# Shaping a minibinder for ribosomal protein bL17

The target is bL17, a protein of the large ribosomal subunit, from Flavobacteriales incertae sedis. Its binding site is mostly helical, with lysine and histidine side chains among aromatic ones.

Target sequence: MRHKKKINHLGRKVGHRKNLIANMACSLITNKSNSINTTLSKAKELRKFIEPLFTISKNNNTHSHRILFSYLKSKFAIYHLFKNITPKIIERYGGYTRIIKIGSRLGDGAKTAIIELVV

Starting binder, 81 residues: DDDDDDEVSPETRRELREFARDLKKDPEDASEDVIYFLRLFASDGENVRAIARELIRILRDETDDPELIREAIRAVRRLLQ

The binder meets this site mainly through helices 1 and 2. All structures and binding outcomes here are computed predictions, not experimental observations. Each step makes one change to the best design so far and is compared with it.

## Around target Lys75 and Phe76

Problem: Phe41, in binder helix 2, rests against target Lys75. What does Phe41Gly do?

Solution: It is expected to reduce affinity sharply, and no reliable complex emerges. Glycine probably removes cover for the lysine's hydrocarbon stem and may loosen the helix.

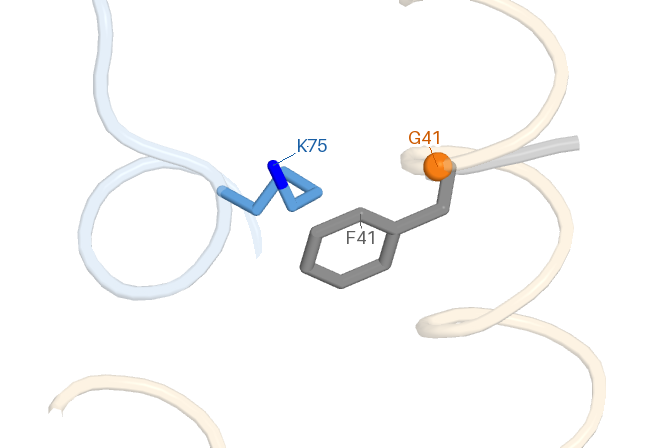
Phe41Gly beside target Lys75, with the old side chain gray, the new one orange and target residues blue. In every panel, a dashed line is a polar contact in that particular model; the description keeps to bonds found in a majority of the models.

Problem: Glu15, in binder helix 1, hydrogen-bonds to target Ser74 and the Lys75 backbone, and touches Phe76. How does Glu15Lys fare?

Solution: It is a far poorer predicted binder, with no dependable placement. Lysine cannot accept those hydrogen bonds and brings positive charge toward Lys75, either of which could explain the loss.

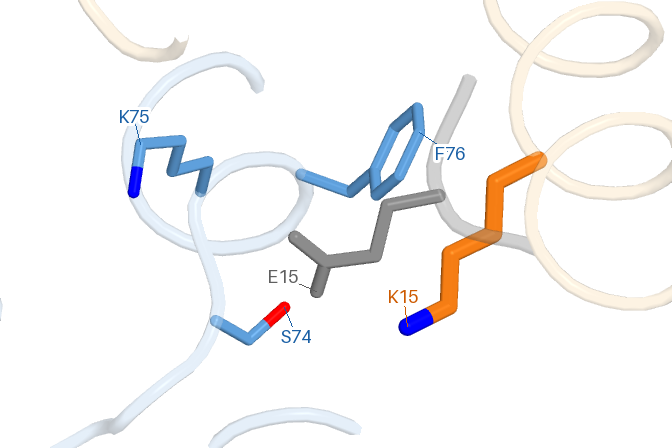
Glu15Lys with target Ser74, Lys75 and Phe76.

Problem: Phe37, in binder helix 2, lies against target Lys75, Phe76 and Tyr79. What follows from Phe37Val?

Solution: The predicted loss is large, and the binding geometry becomes uncertain. Valine is probably too short to fill the ring's place.

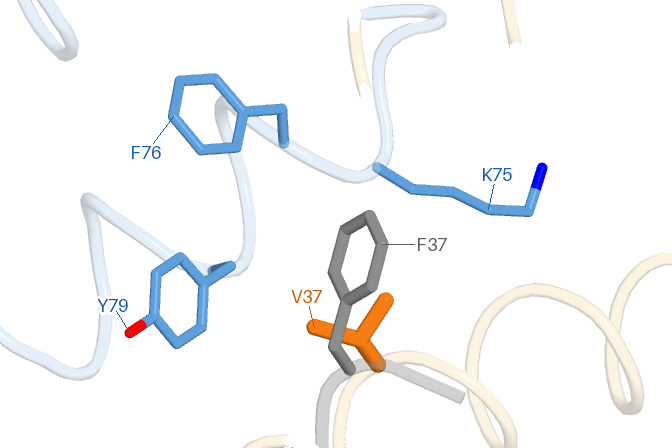
Phe37Val with target Lys75, Phe76 and Tyr79.

## The later turns of helix 2

Problem: Binder Ser43 only grazes target Arg66. What is the effect of Ser43Asp?

Solution: It is expected to enhance affinity and is carried forward. The aspartate hydrogen-bonds to target Thr62, while its backbone bonds to Arg66. An acidic hydrogen-bond acceptor plausibly suits this polar, basic edge.

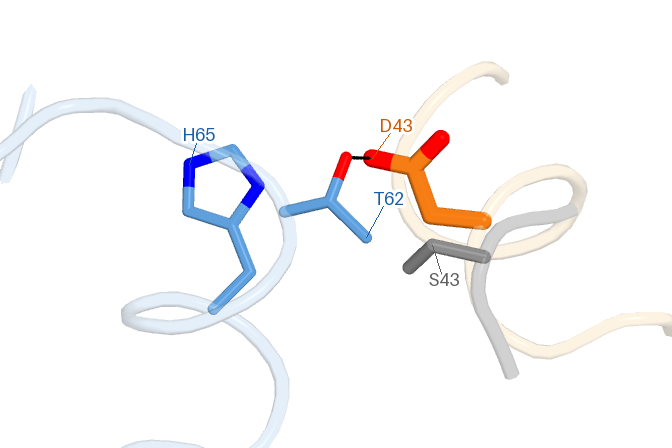
Ser43Asp with target Thr62 and His65.

Problem: Binder Leu40 nestles among target His65, Lys75, Ile78 and Tyr79. How does Leu40Lys compare?

Solution: It comes out far behind in the prediction, without a trustworthy pose. Burying a positive charge in this largely nonpolar hollow is probably costly.

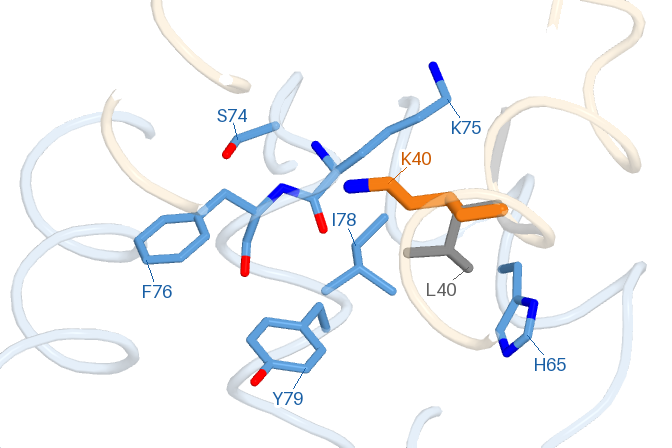
Leu40Lys overlaid on the earlier design's pose, with target His65, Ser74, Lys75, Phe76, Ile78 and Tyr79.

Problem: Binder Phe41 still leans on target Lys75. What about Phe41Tyr?

Solution: Predicted binding is about the same, so phenylalanine stays. Tyrosine keeps the contact, suggesting that the ring does the work and the hydroxyl adds little.

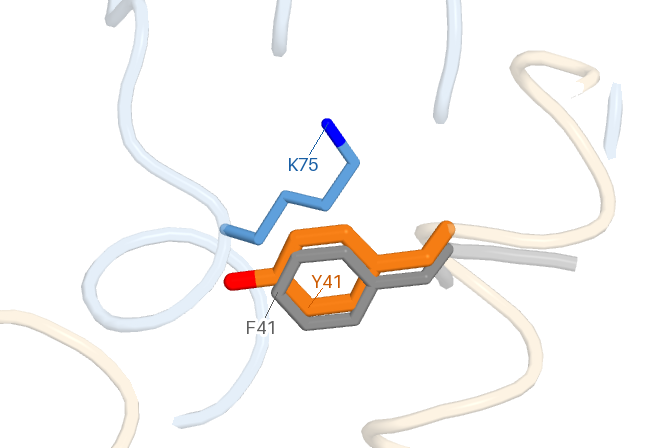
Phe41Tyr beside target Lys75.

## Helix 1 and the rim of the site

Problem: Thr12, in binder helix 1, has no lasting contact with the target. What does Thr12Asn do?

Solution: It gives a better predicted binder and is kept. Asparagine just reaches target Lys75, while binder Glu15 loses its packing against Phe76 and binder Lys25 comes near the like-charged target Lys32. These contacts do not readily explain the gain.

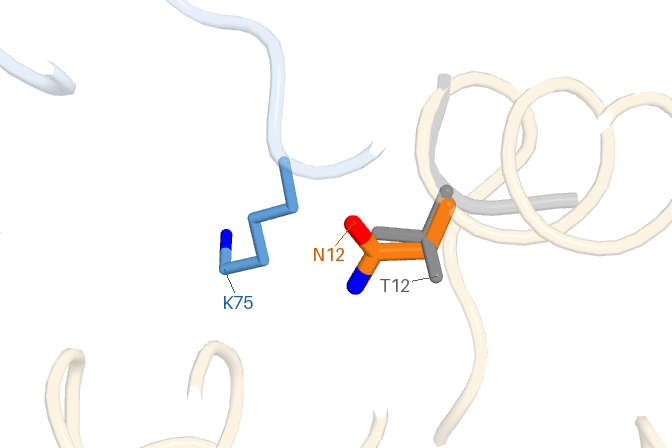
Thr12Asn beside target Lys75.

Problem: Arg39, in binder helix 2, brushes target Thr62. How does Arg39Ser fare?

Solution: It is predicted to bind worse, so arginine remains. Serine makes no steady contact, and binder Tyr36 loses a hydrogen bond to target Asn60. The longer side chain may help seat this edge.

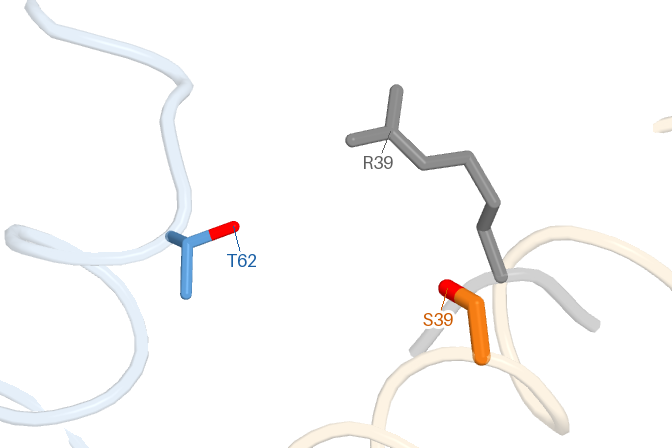
Arg39Ser beside target Thr62.

Problem: Binder Glu15 now hydrogen-bonds to target Ser74 and the backbone of Lys75 and Phe76. What follows from Glu15Met?

Solution: It is expected to reduce affinity greatly. Methionine touches the same residues without the hydrogen bonds, and the bond from binder Tyr36 to target Asn60 also disappears. Packing apparently cannot replace the carboxylate.

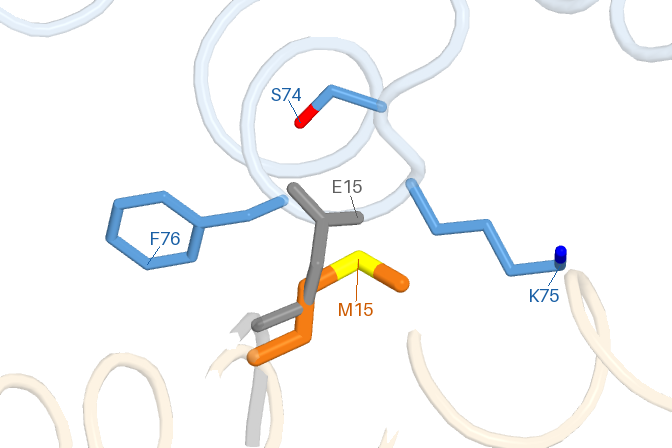
Glu15Met with target Ser74, Lys75 and Phe76.

Problem: Asp44, in binder helix 2, touches target Phe69 and forms a salt bridge with Lys75. What is the effect of Asp44Val?

Solution: It comes out ahead in the prediction and is adopted. Valine touches both residues without the salt bridge, and a nonpolar group likely suits the Phe69 ring better.

Elsewhere, binder Asn12 gains a hydrogen bond to Lys75, Glu15 regains Phe76 and Lys25 moves away from target Lys32, though binder Asp33 packs less against target Lys83.

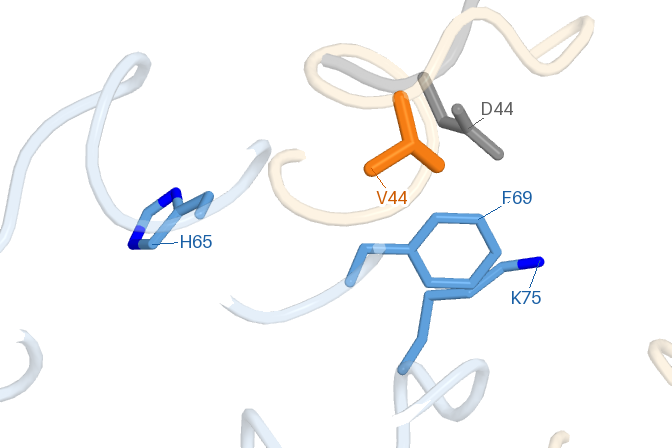
Asp44Val with target His65, Phe69 and Lys75.

## From target Tyr79 to Lys75

Problem: Tyr36, in binder helix 2, hydrogen-bonds to target Asn60 and His65 and lies against Tyr79 and Phe82. How does Tyr36Leu compare?

Solution: It is a predicted gain and joins the best design so far. Leucine keeps only the Tyr79 contact; binder Asp33 settles back against target Lys83, and Val44 leaves Lys75. Fewer contacts hardly explain a gain, but the hydroxyl may have cost more to shield from water than its bonds repaid.

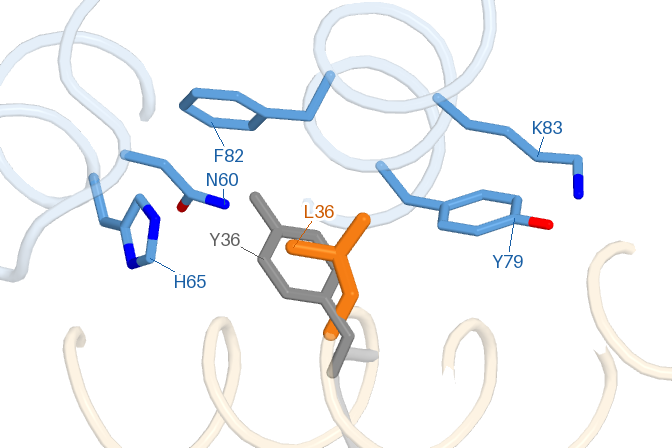
Tyr36Leu with target Asn60, His65, Tyr79, Phe82 and Lys83.

Problem: Binder Phe37 still sits against target Lys75, Phe76 and Tyr79. What does Phe37Asp do?

Solution: It is predicted to bind far worse, with no convincing docked arrangement. Like valine, aspartate probably leaves a gap, and it also puts a charge against aromatic rings.

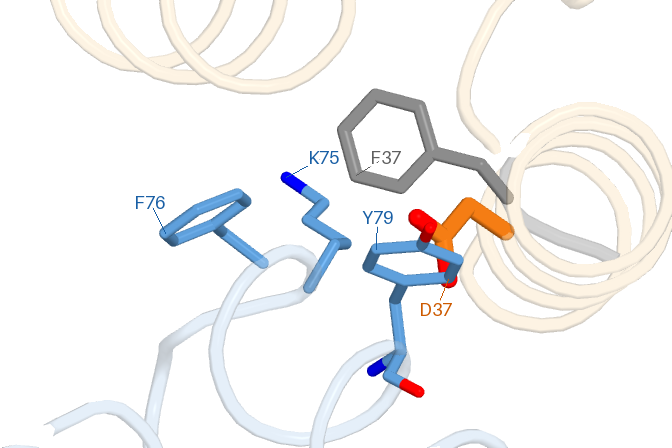
Phe37Asp overlaid on the earlier design's pose, with target Lys75, Phe76 and Tyr79.

Problem: Binder Asn12 now hydrogen-bonds to target Lys75. What about Asn12Met?

Solution: The result is a large predicted loss. Methionine holds no steady target contact. Since asparagine also outdoes threonine, its amide seems well placed to meet the lysine.

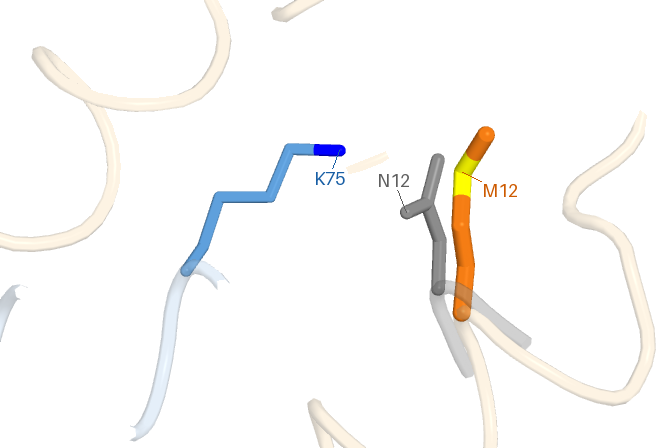
Asn12Met beside target Lys75.

Problem: Binder Leu36 rests on target Tyr79. What follows from Leu36Phe?

Solution: The two are roughly level in the prediction, and leucine stays. Phenylalanine also reaches target Phe82, to no clear benefit. A ring evidently fits, which points to the hydroxyl as tyrosine's likely drawback.

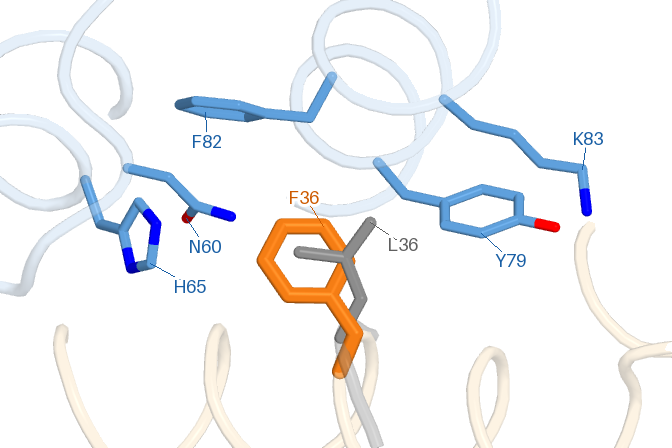
Leu36Phe with target Asn60, His65, Tyr79, Phe82 and Lys83.

Problem: Binder Leu40 remains among target His65, Lys75, Ile78 and Tyr79. How does Leu40Trp fare?

Solution: It is a much poorer predicted binder and cannot be placed reliably. Tryptophan is probably too bulky, so this hollow appears to select for size as well as nonpolar character.

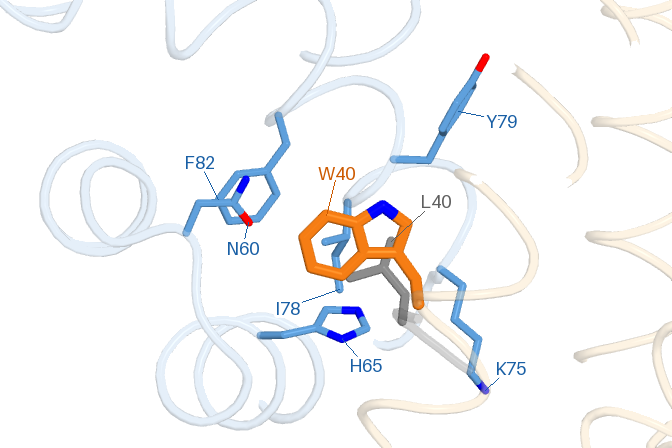
Leu40Trp with target Asn60, His65, Lys75, Ile78, Tyr79 and Phe82.

## Near target Lys83 and Ser74

Problem: Asp26, in a binder loop, now only skims target Lys83. What is the effect of Asp26Glu?

Solution: Predicted affinity is essentially unchanged, and aspartate is retained. The longer acid makes the same faint contact, so its extra reach seems to add nothing.

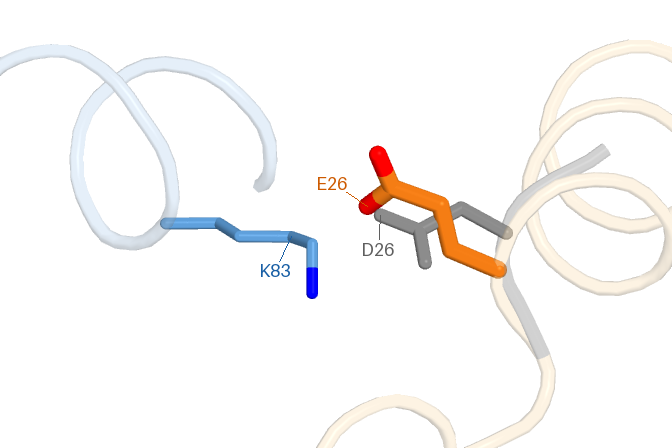
Asp26Glu beside target Lys83.

Problem: Asp33, in binder helix 2, hydrogen-bonds to target Tyr79 and forms a salt bridge with Lys83. What does Asp33Lys do?

Solution: It comes out about even in the prediction and is not adopted. Lysine touches both residues without those bonds. Binder Asp22 also loses its hydrogen bond to target His80, and binder Glu46 its packing against Lys75. The salt bridge may be too exposed to water to contribute much.

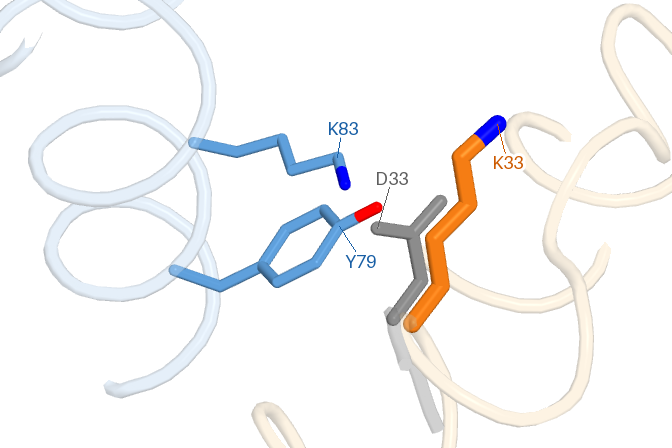
Asp33Lys with target Tyr79 and Lys83.

Problem: Binder Glu15 still hydrogen-bonds to target Ser74 and the backbone of Lys75 and Phe76. How does Glu15Leu compare?

Solution: It falls far behind in the prediction. Leucine merely grazes Phe76, and binder Asn12 and Phe37 both lose their hold on Lys75. As with lysine and methionine, the missing carboxylate is the likely cause.

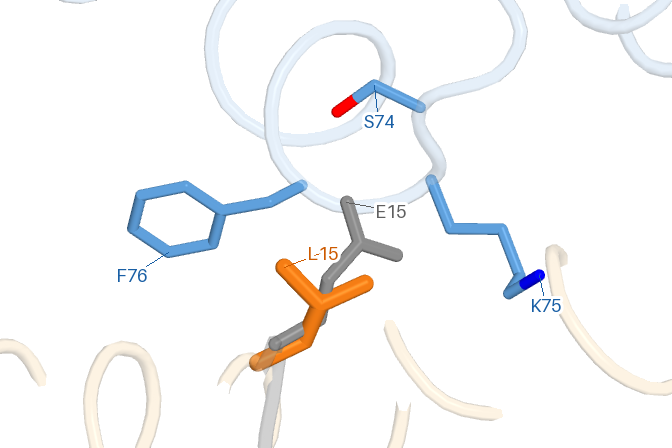
Glu15Leu with target Ser74, Lys75 and Phe76.

## The whole interface

The best design overall carries Thr12Asn + Tyr36Leu + Ser43Asp + Asp44Val. It is predicted to bind far better than the starting design, with a confidently modelled interface.

Final sequence: DDDDDDEVSPENRRELREFARDLKKDPEDASEDVILFLRLFADVGENVRAIARELIRILRDETDDPELIREAIRAVRRLLQ

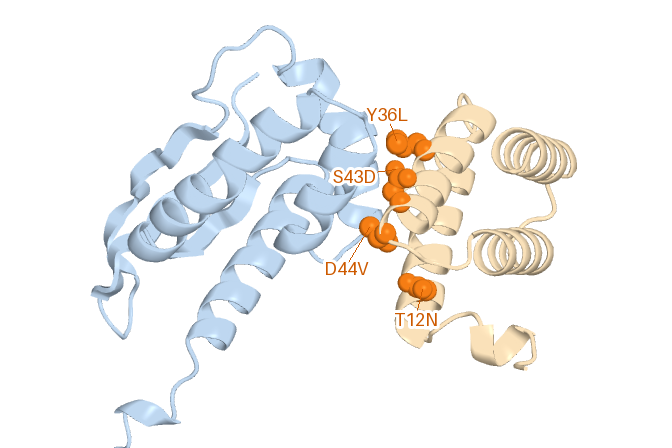
The final complex, with the target pale blue, the binder pale orange and side chains that differ from the start as orange spheres.

The predictions favor a nonpolar core against target Lys75, Phe76, Ile78 and Tyr79: phenylalanine at binder position 37, leucine at 40 and an aromatic ring at 41. Beside it, they prefer leucine or phenylalanine to tyrosine at 36, and valine to aspartate at 44, next to target Phe69.

Around that core, they favor well-placed polar groups. Binder Glu15 bonds to target Ser74 and the adjoining backbone, Asn12 to Lys75, and Asp43 to Thr62 and His65. Arginine is preferred to serine at 39, while the changes tried at 26 and 33, near target Lys83, make little predicted difference.

The predictions argue against shrinking binder positions 37 or 41, putting a charge at 37 or 40, crowding 40 with tryptophan, or trading the hydrogen bonds at 12 and 15 for nonpolar side chains.